User: The target is Replication factor A protein 3 from Agaricomycetes, possibly just one domain of it: MSDNLSTRVNSHRLPNFIGRVVRLVGKTLKIEGKIATLEASDQGQVKVVLPEGQSLKGTFNEILGRVIDDTTIELMVGIDLGSNLDMQLVDDMVELTFKRRFKNMFS

The starting binder is a nanobody, numbered sequentially along its chain: QVQLVESGGGLVQAGGSLRLSCAASGSISSAYTSGWYRQAPGKQRELVAAIFSDGYIVYADSVKGRFTLSRDNAKNTVYLQMNSLKPEDTAVYYCNVIRDRRYWGQGTQVTVSS

The predicted pose of the binder on its target:
Amino acid sequence: MSDNLSTRVNSHRLPNFIGRVVRLVGKTLKIEGKIATLEASDQGQVKVVLPEGQSLKGTFNEILGRVIDDTTIELMVGIDLGSNLDMQLVDDMVELTFKRRFKNMFS
Amino acid sequence: QVQLVESGGGLVQAGGSLRLSCAASGSISSAYTSGWYRQAPGKQRELVAAIFSDGYIVYADSVKGRFTLSRDNAKNTVYLQMNSLKPEDTAVYYCNVIRDRRYWGQGTQVTVSS
């Protein structure tokens, strides 16, 4: 049975989710026009396309958005995670969700 | 600000059970994660279990099948039911919540005697 939970990803897993809505945590490195560049929890760079009138407020943000190519997410919702986040902890959790997701499907 | 108050730790014989609670002063239903870490003497702090805002739960392999994480959003509380406890589970257990930033509890000692 499929569920309605958004899949949490890091940067190296984005190509597997093109066309889908995902959740990704990133540290905003720069914003140039409508493109924000974030460093994801696994240290890869991700581009986030910002809709008109939206910006990312935090240093660390959770991005809910549609994956439009291997490295780009179109923002639907940005969640401010503040200025003090342990990205190794975030990445460990993302990777655990994939290990548990596949394990549950086979066992 | 979120304050975390832990309870439920203590001394228990191997094979026994304990239930840890972590009451949060703010909403945890929208937190990135809520859960538990532990640190044994001389070891790195390790993830035990975490629940994401959408309800997905992950467990460390060493506790899977023996520990159950749950969340009561109305009470802003996260529980860790620990069954079939082993001496290797002896550690300080820390509540952890990630929202606008990372929050830690003070820790509660769990000691499992053989």

Where on the target does it sit?

Advisor: It lies along a helical stretch from L89 to R100 and reaches the neighboring strand and loop at D80 to L85, as well as R8, V25 and E62. Every structure and outcome here is computed, not measured. Each candidate is compared with the parent sequence, the best design up to that point.

User: In CDR3, the binder's D100 makes a backbone-to-backbone hydrogen bond with the target's G82. Is D100H predicted to be a stronger binder or a weaker one?

Advisor: A much weaker one, with no reliable pose. Histidine keeps the same backbone, so aspartate's small size or negative charge probably matters.

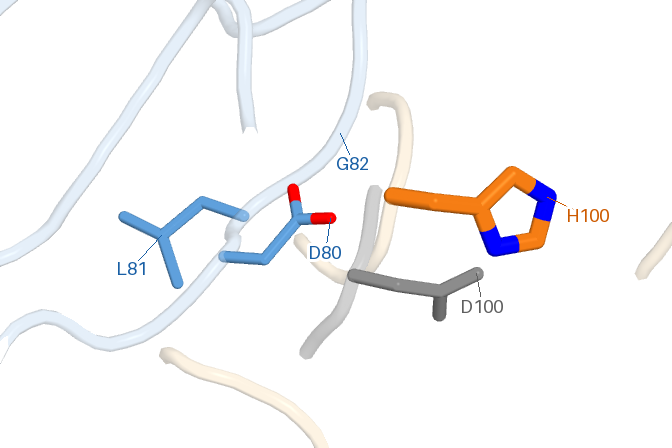
D100H near the target's D80, L81 and G82, with the old side chain gray, the new one orange and target residues blue. Here and below, any dashes link polar atoms that lie close in one sampled model; the discussion ignores those that don't recur across predictions.

User: A50 in CDR2 rests against the target's M93. What does A50H do to binding?

Advisor: It is predicted to weaken binding sharply. The model finds no convincing placement, perhaps because a ring cannot fit where a methyl group meets M93.

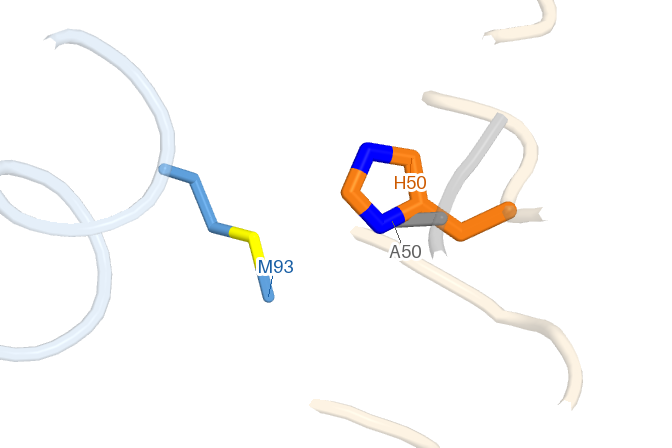
A50H beside the target's M93.

User: Y32 in CDR1 contacts the target's R8, V25, E62 and V90. Following Y32L, how does the binder compare with the parent sequence?

Advisor: It is predicted to bind worse, and its position becomes uncertain. Leucine may lack the reach to span this partly greasy, partly charged patch.

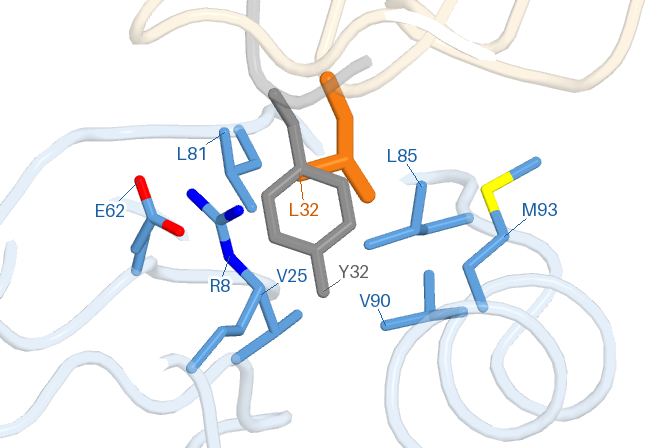
Y32L among target residues including R8, V25, E62 and V90.

User: Next door, T33 leans on the target's M93. Is T33I stronger or weaker?

Advisor: Weaker, the prediction says, with no dependable pose. Isoleucine should suit methionine chemically, so its extra bulk is the likely problem.

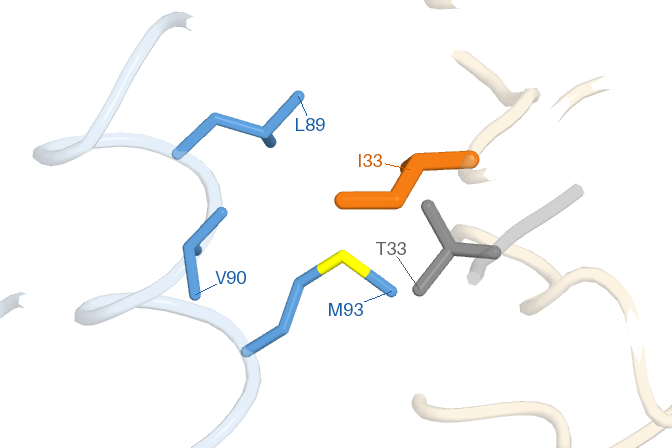
T33I near the target's L89, V90 and M93.

User: Back at D100, with its backbone bond to the target's G82, what does D100K do?

Advisor: It greatly weakens predicted binding and leaves no settled pose. Lysine is longer and reverses the charge, and either could be unwelcome beside the target's D80 to G82.

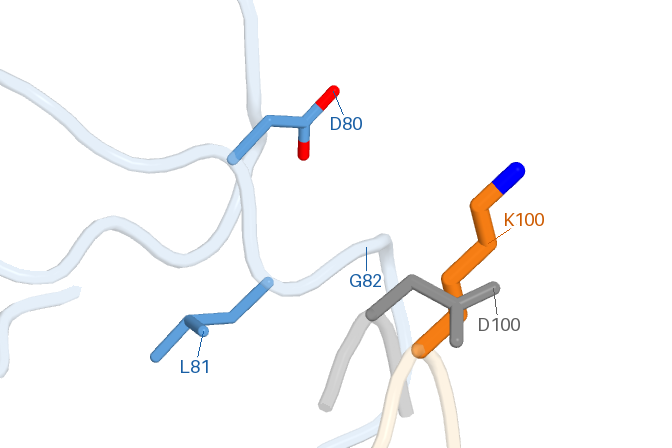
D100K beside the target's D80, L81 and G82.

User: V58 in CDR2 sits against the target's L96, T97 and R100. How does the binder fare after V58A?

Advisor: It is expected to bind far worse, and it cannot be placed with confidence. Alanine probably leaves a gap where valine's branches cover the helix.

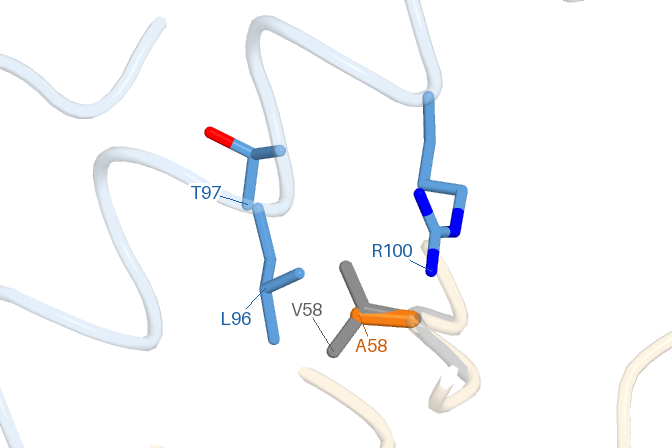
V58A overlaid on the parent sequence's pose, by the target's L96, T97 and R100.

User: Y32F removes only the hydroxyl from the ring that meets the target's R8, V25, E62 and V90. Stronger or weaker?

Advisor: Weaker in the model, without a trustworthy pose. Since leucine also loses ground, the polar tip may matter near R8 and E62, though no specific hydrogen bond is evident.

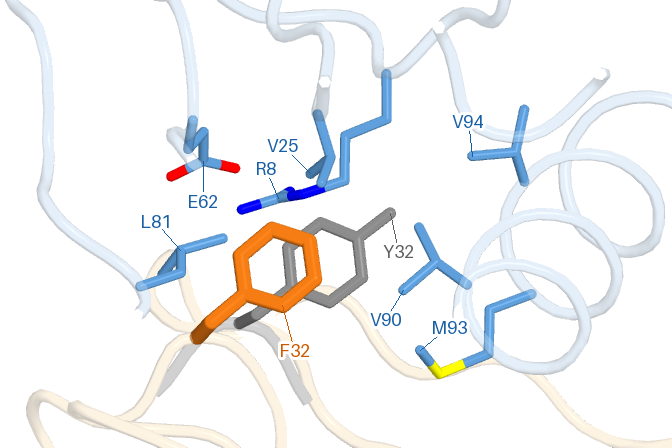
Y32F among target residues including R8, V25, E62 and V90.

User: R101 in CDR3 only grazes the target's L81 and N84. What is the effect of R101G?

Advisor: It strengthens predicted binding, and this candidate becomes the parent sequence. G101 forms a backbone hydrogen bond with the backbone of L81, the binder's R102 does likewise with N84, and its W104 settles on the target's L89. Glycine's flexibility plausibly lets the loop move closer.

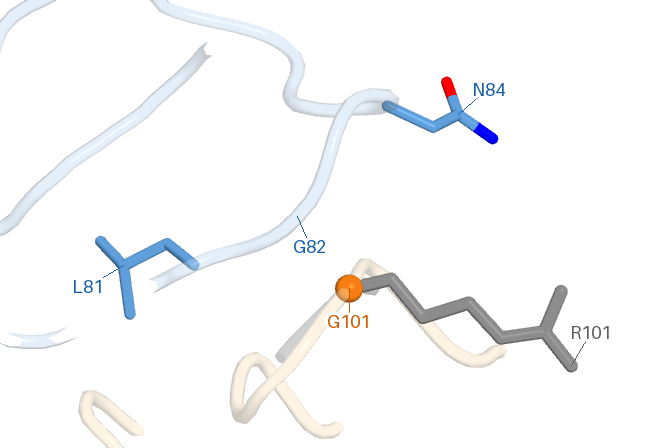
R101G near the target's L81, G82 and N84.

User: With G101 now bonded to the target's L81 backbone, how does G101H compare?

Advisor: It is predicted to bind worse. H101 just brushes N84, and the backbone bonds to L81 and N84 disappear. The binder's I98 also leaves the target's L85, although Y56 gains contact with the target's L5. Like arginine, histidine seems to hinder the loop's close approach.

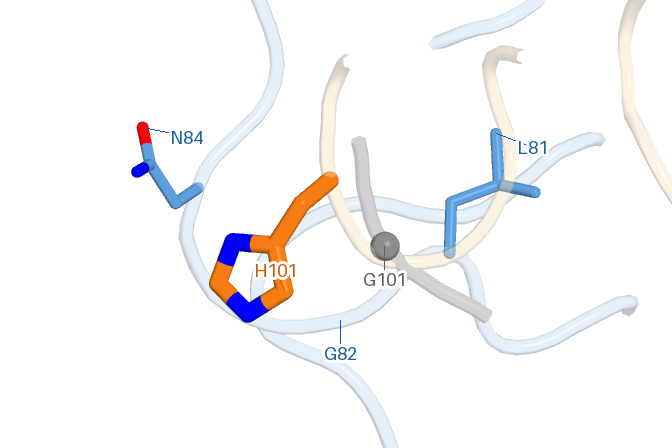
G101H near the target's L81, G82 and N84.

User: S34 in CDR1 has no consistent contact with the target. Is S34T a stronger binder or a weaker one?

Advisor: A weaker one, by prediction. T34 makes no steady contact either, yet the backbone bonds from G101 and R102 vanish, as does W104's contact with L89. The effect looks indirect, with the added methyl perhaps shifting CDR3.

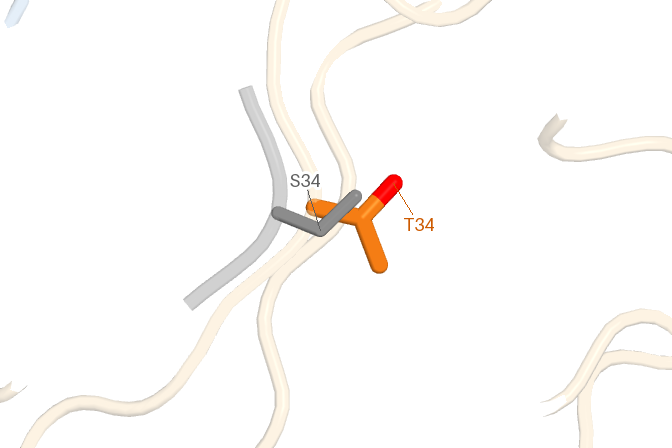
S34T, with no target residue close enough to draw.

User: In the current parent sequence, A50 touches the target's M93 only lightly. What does A50E do?

Advisor: It severely weakens computed binding, and no credible pose emerges. As with histidine, a larger polar group probably fits poorly against the methionine, and burying a charge would add to the cost.

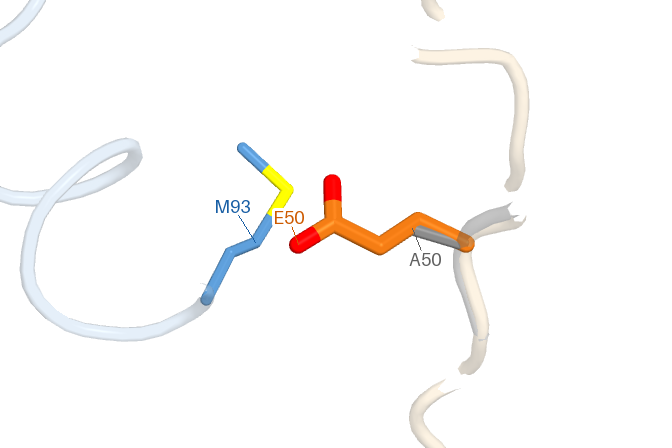
A50E overlaid on the parent sequence's pose, by the target's M93.

User: T33 still lies against the target's M93. How does the binder compare following T33M?

Advisor: It is predicted to bind far worse, with its placement unresolved. Taken with isoleucine, this suggests there is little room for a larger side chain, even a flexible one.

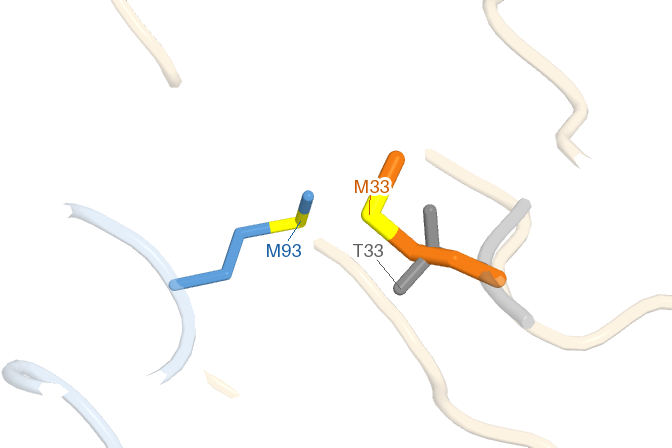
T33M overlaid on the parent sequence's pose, by the target's M93.

User: R99 in CDR3 skims the target's D80 and L81. Does R99A make a stronger or a weaker binder?

Advisor: A stronger one in the prediction, so the change is carried forward. A99 lightly touches N84 and L85, and the binder's K64 is no longer near the target's similarly charged K103. Shedding a long, little-used side chain may help the binder settle, but the contacts offer no firm explanation.

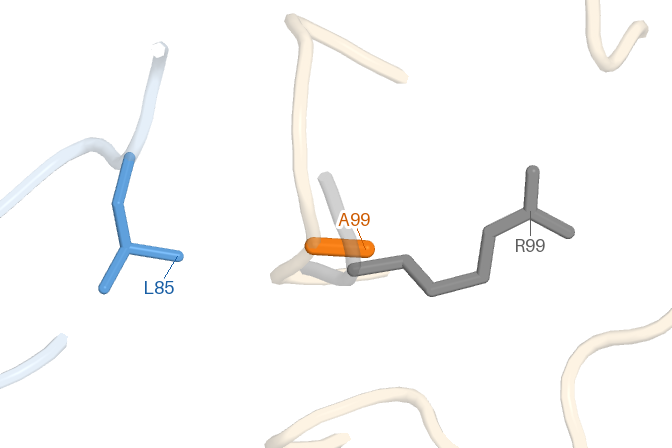
R99A near the target's L85, with the earlier binder overlaid on the new pose.

User: What does T33A do, given threonine's contact with the target's M93?

Advisor: It strengthens predicted binding greatly and joins the parent sequence. A33 keeps only a faint contact with M93, but the framework's Y37 and L47 now meet the target's D92, with Y37 hydrogen bonding to it. A smaller residue apparently lets the helix sit closer, which fits the results for isoleucine and methionine.

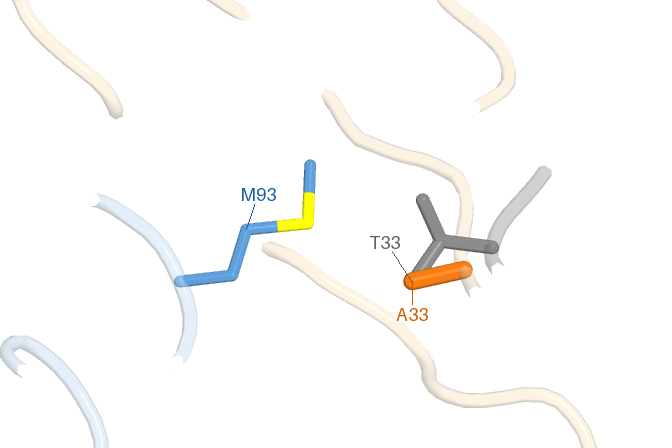
T33A beside the target's M93.

User: F52 in CDR2 covers the target's R8, M93 and T97. How does the binder do after F52H?

Advisor: It is expected to bind worse. H52 still contacts R8 and M93 and adds a hydrogen bond to R8, while D54 gains a salt bridge with the target's R23 and A33 presses on M93. However, positions 52, 56 and 58 all lose T97, and Y37 packs less against D92. The new polar links seem not to repay the lost packing on the helix.

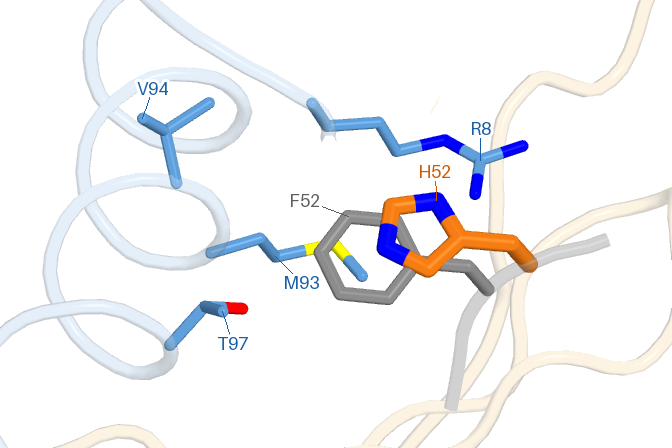
F52H among the target's R8, M93, V94 and T97.

User: D54 in CDR2 forms a salt bridge with the target's R8. Is D54M stronger or weaker?

Advisor: Much weaker, according to the model. M54 finds no lasting contact. A neutral side chain cannot pair with arginine's charge, so that bridge is probably an important anchor.

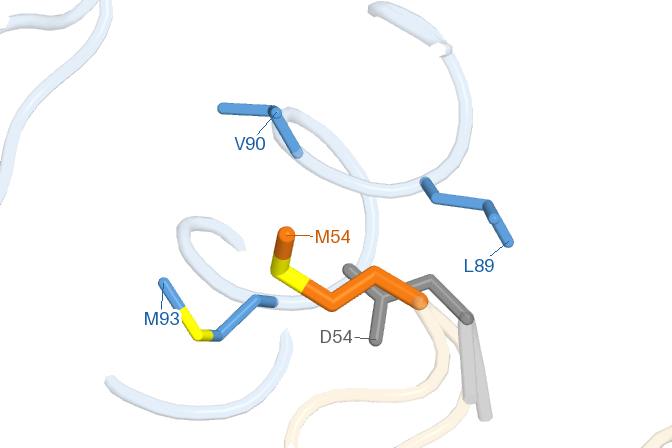
D54M with the target's L89, V90 and M93, the earlier binder overlaid on the new pose.

User: D100 now rests on the target's G82 and hydrogen bonds to the backbone of S83 and N84. What does D100Q do?

Advisor: It weakens predicted binding by a wide margin. Q100 stays against G82 but loses those hydrogen bonds, and Y37 loses its packing on D92. Histidine, lysine and glutamine all fall well short, suggesting that a short carboxylate best suits this loop's backbone.

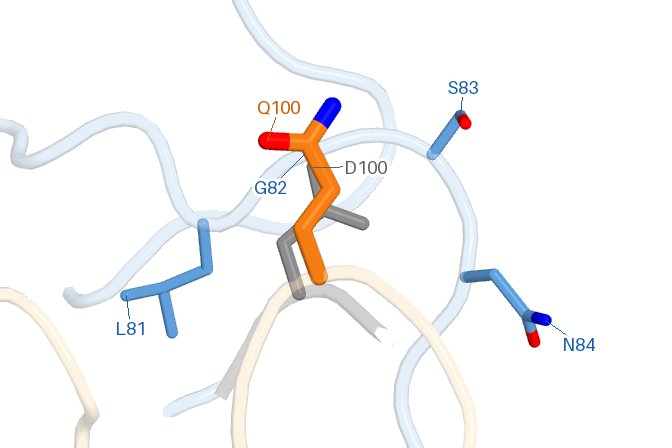
D100Q beside the target's L81, G82, S83 and N84.

User: S30 in CDR1 makes glancing contact with the target's D80 and L81. Following S30T, how does the binder compare?

Advisor: It is predicted to bind comparably, so the parent sequence stays. T30 brushes the same residues and I79, probably too lightly for a methyl to matter.

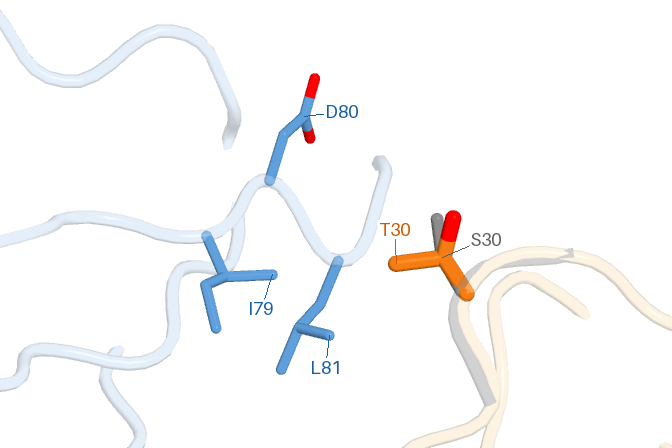
S30T near the target's I79, D80 and L81.

User: Which design is best overall?

Advisor: The one combining R101G, R99A and T33A, which has a confidently modelled interface and is predicted to bind far better than the start: QVQLVESGGGLVQAGGSLRLSCAASGSISSAYASGWYRQAPGKQRELVAAIFSDGYIVYADSVKGRFTLSRDNAKNTVYLQMNSLKPEDTAVYYCNVIADGRYWGQGTQVTVSS

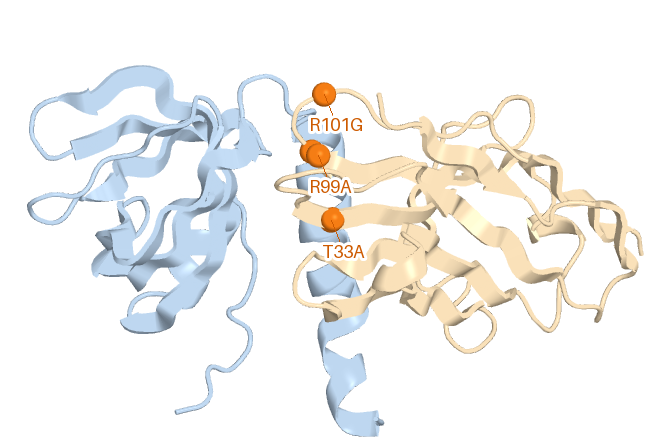
The final complex, with the target pale blue, the binder pale orange and the changed side chains as orange spheres.

User: What does this target want from a binder?

Advisor: The predictions favor close, largely hydrophobic coverage of the target's helix from L89 to R100. The binder's F52 and V58 supply part of it, alongside Y37, L47, Y56, I98 and W104, which are not varied here. Facing the target's M93, alanine is preferred at binder positions 33 and 50. Tyrosine suits position 32, against the target's V25, E62 and V90.

Around that core, the predictions favor well-placed polar partners: the binder's D54 for the target's R8, D100 for the backbone of S83 and N84, and Y37 for D92. The binder's Y59 and D61 also engage the target's R100. In CDR3, alanine at 99 and glycine at 101 do better than arginine, and the glycine allows backbone pairing with the target's loop.

They argue against adding bulk at binder positions 33, 34, 50 or 101, shrinking V58, replacing Y32, making position 52 polar, or giving up either D54 or D100.